# Mutations in an antibody Fv directed at a DUF2795 protein

The target is a DUF2795 domain-containing protein from Halosimplex.

Target sequence: MELELAELGEYLEQFDYPTERDELAAACGGVELRLAEGERNLGDLLAGAHTDRFDSADDAYTAVQNDLPREAVGEPYQSEGEGD

Starting Fv, with heavy and light chains each numbered sequentially: VH: QVQLKESGPGLVAPSQSLSITCTVSGFSLTRYNVNWVRQPPGKGLEWLGMIKSSGSTYYNSALKSRLSISKDNSKSQVFLKMNSLHTDDTARYYCARRGSGSKVYWGQGTTLTVSS VL: DIQMTQSPASLSASVGETVTITCRASGNAYNLVAWYQQKQGKSPQLLVYYTSLLADGVPSRFSGSGSGTQYSLKINSLQPEDFGSYYCQHSFLFLSTFGGGTKLEIK

This is the structural model for those sequences.
Amino acid sequence: MELELAELGEYLEQFDYPTERDELAAACGGVELRLAEGERNLGDLLAGAHTDRFDSADDAYTAVQNDLPREAVGEPYQSEGEGD
Amino acid sequence: QVQLKESGPGLVAPSQSLSITCTVSGFSLTRYNVNWVRQPPGKGLEWLGMIKSSGSTYYNSALKSRLSISKDNSKSQVFLKMNSLHTDDTARYYCARRGSGSKVYWGQGTTLTVSS
Amino acid sequence: DIQMTQSPASLSASVGETVTITCRASGNAYNLVAWYQQKQGKSPQLLVYYTSLLADGVPSRFSGSGSGTQYSLKINSLQPEDFGSYYCQHSFLFLSTFGGGTKLEIK
């Protein structure tokens, strides 16, 4: 499944929180996040987070954004990483 | 402790409308989504729809034209309305909330009989 | 919408046997599949979520597996308390669909 960066926030809202990092990463292993310079697996991005759990969809979203290189998201702007 | 309790009219005539209330406690409707599920006697579970914490609603496409879900956050109540009832709408109606981690909380359900 | 075709509709087995229940999705479910147990007269109870994760308090004799369009629930060494009905559920972007259910009866 391919997911645009602008759709990531709503996509992450479908999961229950709090959740363990590795559980959410496993649930997202089939998702490819489309970026300015290609695709990244959403499960891999979540697994690379610096925390071991997420308390909300916003926490998971921020963790994905922090794992992305700036080139992958285009111009540097808000830390929320909104592609809209 | 998280609880959900359904209440409804019990018996309704065909062609009329149904209104069932889910009263919740132990959590805020501004933080959690609520789902509606029904089960006809001796049959399987059917998902009806849900309301997000934000107030957005999603419905089973087969029933969408007859369903409306709303809520009152301050009263801790979620409402299910269904128009143009048929005898096939006879079922036990549940509301449910997904929990943190690996839990789903269900109400005990309320029975609706649609009969002339 | 993705439809879930669950089989078998009913199953008879003895205590100590191993049984498998399957659900076929009409399109890729991306492992967003849950399994529920329902005893007669009771509300459903979550057993498995995200295909293979056990819900809190669920015995390890239950296991879920699958990918793509094919998903299974396996019950090893059936116990008397395992008899009842079982449902798969696919959920995606706030839409949900249950399988038709499997009634597991004591032989």

Every structure and binding effect described here is a computational prediction rather than a measurement.

## 1. Light p.Leu53Lys

The first design places lysine at light Leu53, a CDR-L2 residue resting against target Glu23. The mutation leaves the Fv a weaker predicted binder and is discarded. No reliable pose emerges, so contacts cannot explain the result. Although lysine might seem to complement glutamate, the site may prefer leucine's nonpolar bulk.

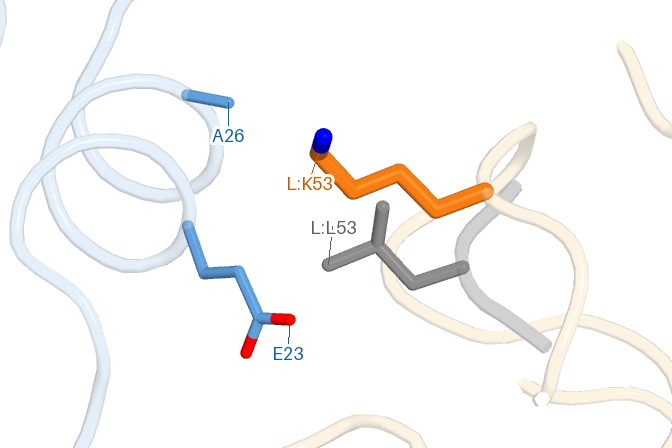
Light p.Leu53Lys, with the old side chain in gray, the new one in orange, and target Glu23 and Ala26 in blue. Here and below, any dashes link polar atoms that lie close in one sampled model; the text follows the consensus of the predictions, so the two can differ.

## 2. Light p.Phe92Leu

Leucine replaces light Phe92, which lies against target Met1 and Tyr11 from CDR-L3. In this model, the mutation appears to improve binding, and the design becomes the parent sequence. Leucine keeps both contacts, suggesting that a smaller, more flexible hydrophobic side chain fits the same surface more comfortably.

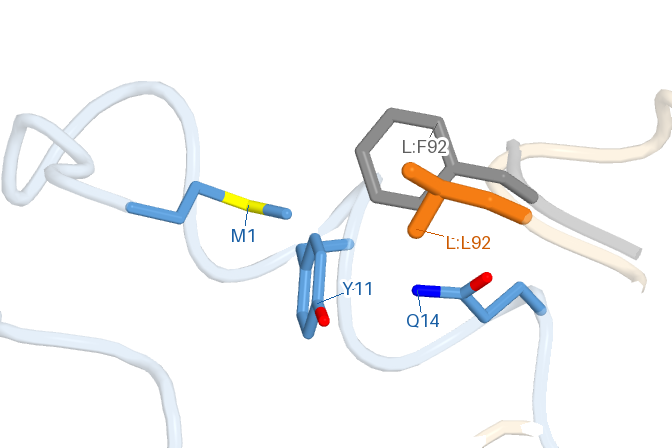
Light p.Phe92Leu beside target Met1, Tyr11 and Gln14.

## 3. Light p.Leu92Val

Light Leu92, in contact with target Met1 and Tyr11, is shortened to valine. In essence, this pushes predicted binding sharply downward, and leucine stays. Valine loses both partners and only grazes target Gln14, while heavy Arg98 loses its packing against target Asp16. A short, β-branched side chain probably cannot reach the hydrophobic surface.

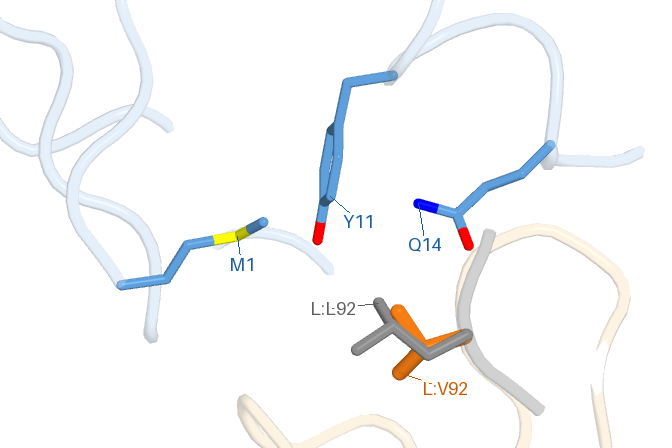
Light p.Leu92Val with target Met1, Tyr11 and Gln14.

## 4. Light p.Phe94Asn

Asparagine replaces light Phe94, whose ring in CDR-L3 covers target Glu13 and Gln14. The mutation yields a much weaker predicted binder and is rejected. Asparagine retains only the Gln14 contact, and the salt bridge between heavy Lys52 and target Glu13 disappears. The ring likely offers these polar residues a broad packing surface that a small amide cannot.

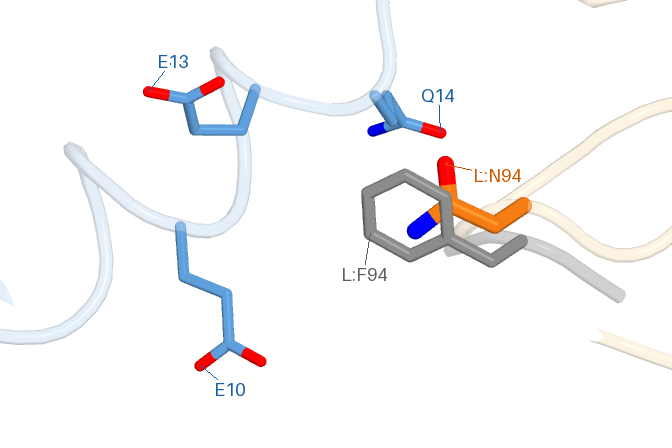
Light p.Phe94Asn near target Glu10, Glu13 and Gln14.

## 5. Heavy p.Ser100Tyr

Heavy Ser100 in CDR-H3, which just brushes target Asp16 and Pro18, becomes tyrosine. The modelled Fv appears no better or worse at binding, so the parent sequence stands. Tyrosine lies against target Pro18 and forms a hydrogen bond to target Glu20. The cost of ordering and desolvating the larger side chain may offset these gains.

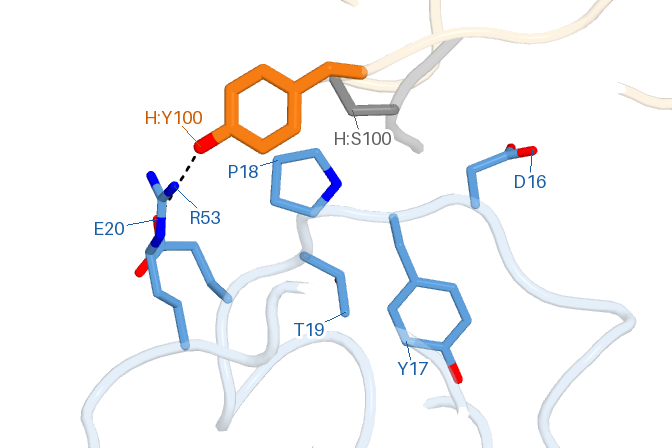
Heavy p.Ser100Tyr among target residues including Asp16, Pro18 and Glu20.

## 6. Light p.Tyr49Phe

This mutation removes the hydroxyl of light Tyr49, a framework residue that both packs against and hydrogen-bonds to target Glu23. It moves computed binding upward and enters the parent sequence. Phenylalanine preserves the packing, which suggests that the ring matters and the hydrogen bond is dispensable. The contacts alone do not explain the gain.

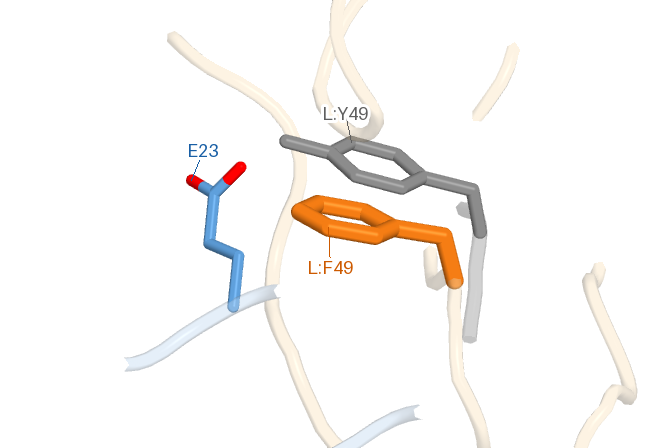
Light p.Tyr49Phe beside target Glu23.

## 7. Light p.Leu32Tyr

Tyrosine replaces light Leu32, a CDR-L1 residue seated against target Phe15 and Ala27. The mutation leaves a far weaker predicted binder and is dropped. The complex cannot be modelled with confidence, so any explanation is tentative, but a long, rigid ring may overfill a space that suits leucine.

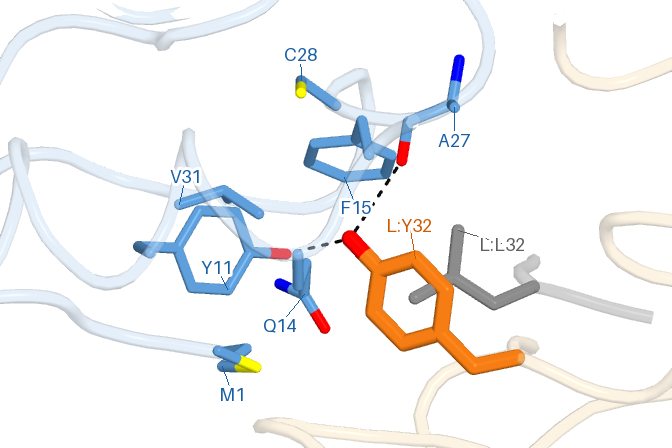
Light p.Leu32Tyr among target residues including Tyr11, Phe15 and Ala27.

## 8. Light p.Tyr30Val

Light Tyr30, which meets target Met1 from CDR-L1, is changed to valine. In the model, the Fv appears better at binding, and the mutation is carried forward. Valine contacts both Met1 and Gly30 of the target. Elsewhere, light Tyr50 gains packing against target Ala26, while light Leu92 loses target Met1. The compact side chain may let the light chain settle closer around target Ala26 and Gly30.

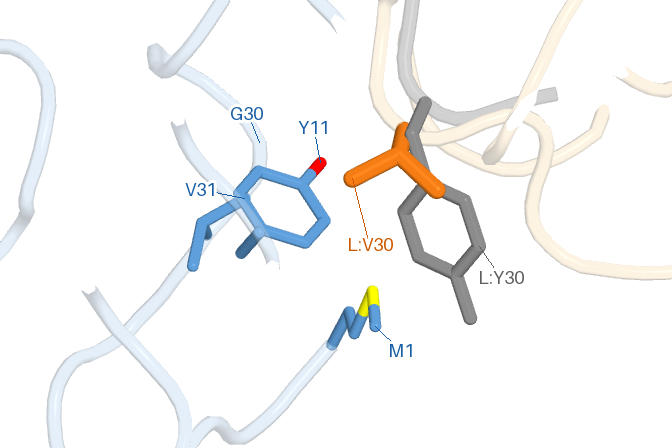
Light p.Tyr30Val with target Met1, Tyr11, Gly30 and Val31.

## 9. Light p.Asn31Ser

Serine replaces light Asn31 of CDR-L1, which skims target Ala26, Gly29 and Gly30. In effect, this pushes expected binding downward, and asparagine is retained. Serine makes no persistent contact with the target. The marginal contacts of the longer amide may therefore be useful, or it may help shape the loop.

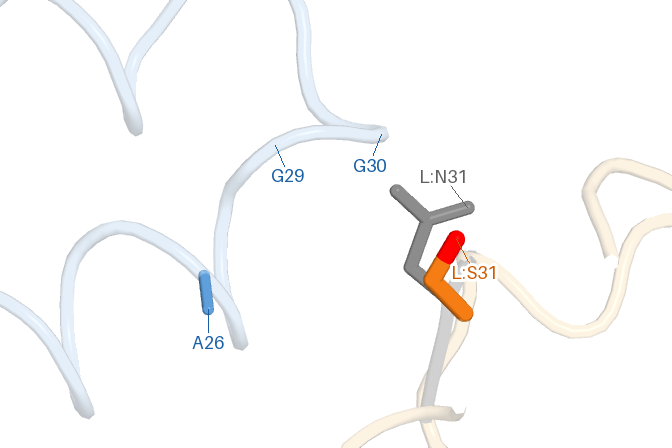
Light p.Asn31Ser near target Ala26, Gly29 and Gly30.

## 10. Heavy p.Ser100Asn

Heavy Ser100, now in faint contact with target Pro18 alone, becomes asparagine. The mutation leaves an about equally good predicted binder and is not adopted. Asparagine merely brushes target Tyr17 and Pro18. With serine, tyrosine and asparagine performing alike, this position probably contributes little.

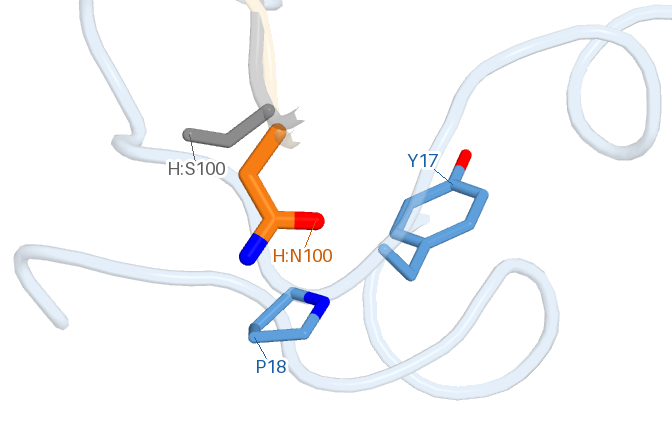
Heavy p.Ser100Asn beside target Tyr17 and Pro18.

## 11. Light p.Phe49Tyr

This design restores the hydroxyl to light Phe49, whose ring rests on target Glu23. Modelled binding appears neither better nor worse, and phenylalanine remains in the parent sequence. Tyrosine keeps the packing and recovers the hydrogen bond, again without evident benefit. The earlier advantage of phenylalanine is not mirrored here, so it may be modest or depend on light position 30, which has since changed.

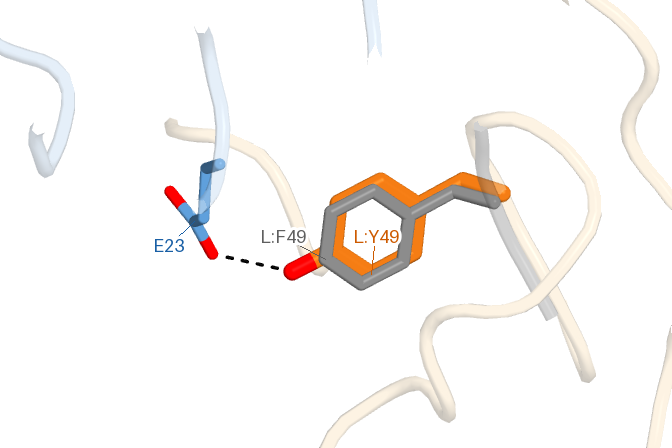
Light p.Phe49Tyr with target Glu23.

## 12. Heavy p.Arg31Ser

Serine replaces heavy Arg31, a CDR-H1 residue without a stable target contact. Essentially, the mutation moves predicted binding in neither direction, and the parent sequence is unchanged. Serine likewise finds no partner, so the position presumably lies too far from the target for size or charge to matter much.

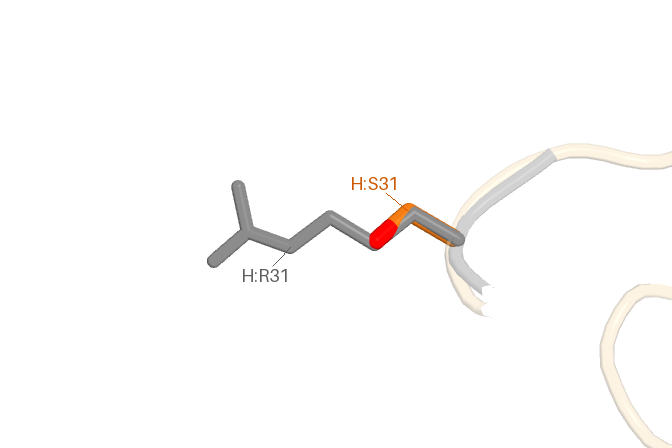
Heavy p.Arg31Ser, with no target residue close enough to be drawn.

## 13. Light p.Leu53Asp

Light Leu53, now lying against target Glu23 and Ala26, is changed to aspartate. The result is a much weaker predicted binder, which is set aside. Aspartate scarcely reaches either residue, the pose shifts, and light Leu93 loses its packing against target Gln14. Repulsion from target Glu23 may contribute, but because lysine also fares worse than leucine, lost nonpolar packing is the likelier common cause.

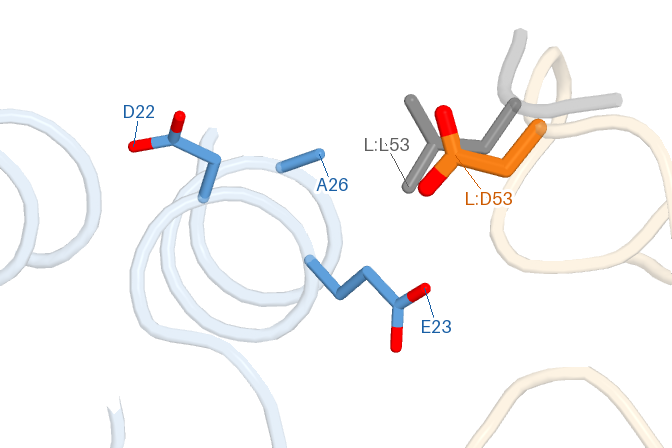
Light p.Leu53Asp near target Asp22, Glu23 and Ala26.

## 14. Light p.Asn28Met

Methionine replaces light Asn28 of CDR-L1, which makes glancing contact with target Met1. In this model, the mutation appears to worsen binding, and it is not kept. Despite its length, methionine forms no lasting target contact. So small a change in contacts explains little, although asparagine may better suit an exposed loop position.

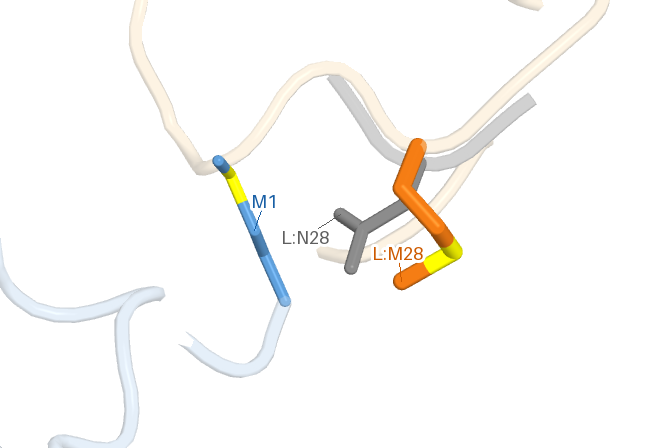
Light p.Asn28Met beside target Met1.

## 15. Light p.Leu92Pro

Light Leu92, which now rests on target Tyr11, becomes proline. The mutation drives computed binding steeply downward and is rejected. No dependable pose is obtained. Proline lacks leucine's reach and constrains the backbone, so it may both forfeit that packing and distort CDR-L3.

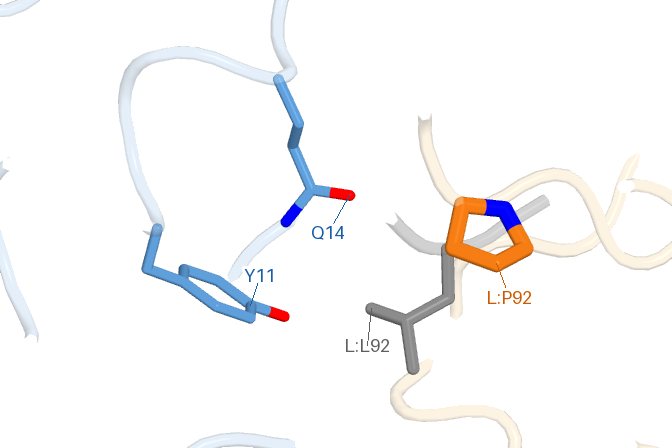
Light p.Leu92Pro laid onto the pose of the parent sequence, with target Tyr11 and Gln14.

## The final design and the preferences of the target

The best design is design 8, which carries light p.Tyr30Val/p.Tyr49Phe/p.Phe92Leu and an unchanged heavy chain. It is predicted to bind far better than the starting Fv, and its interface is modelled with confidence.

Final sequence: VH: QVQLKESGPGLVAPSQSLSITCTVSGFSLTRYNVNWVRQPPGKGLEWLGMIKSSGSTYYNSALKSRLSISKDNSKSQVFLKMNSLHTDDTARYYCARRGSGSKVYWGQGTTLTVSS VL: DIQMTQSPASLSASVGETVTITCRASGNAVNLVAWYQQKQGKSPQLLVFYTSLLADGVPSRFSGSGSGTQYSLKINSLQPEDFGSYYCQHSLLFLSTFGGGTKLEIK

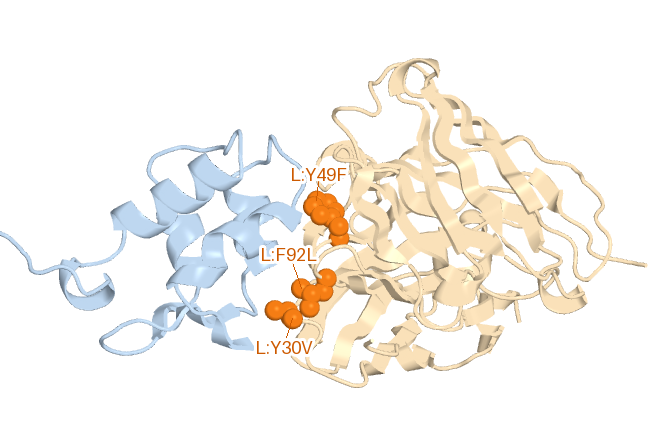
The final complex, with the target in pale blue, the Fv in pale orange, and side chains that differ from the start as orange spheres.

The predictions favor an interface carried mainly by nonpolar and aromatic side chains of the light chain. Light Val30 meets target Met1 and Gly30, while light Leu32, Phe49, Tyr50 and Leu53 together cover target Phe15 and the helical residues Glu23, Ala26 and Ala27. Light Leu92, Leu93 and Phe94 cover target Tyr11 and Gln14, with Leu93 adding a backbone hydrogen bond to the latter. Heavy Arg98 supplies a salt bridge to target Asp16. The roles of light Tyr50, light Leu93 and heavy Arg98 rest on modelled contacts alone, since none is mutated.

Among the light-chain residues compared, the predictions favor compact valine at 30, leucine at 32, 53 and 92, phenylalanine at 94, and asparagine at 28 and 31. At 49, an aromatic ring serves without a hydroxyl. Heavy positions 31 and 100 appear tolerant but offer no gain. The light-chain changes to avoid are a charge of either sign at 53, a bulky ring at 32, valine or proline at 92, and a small polar residue at 94. Although the target is acidic, predicted binding here benefits more from well-sized hydrophobic packing than from added charge or hydrogen bonds.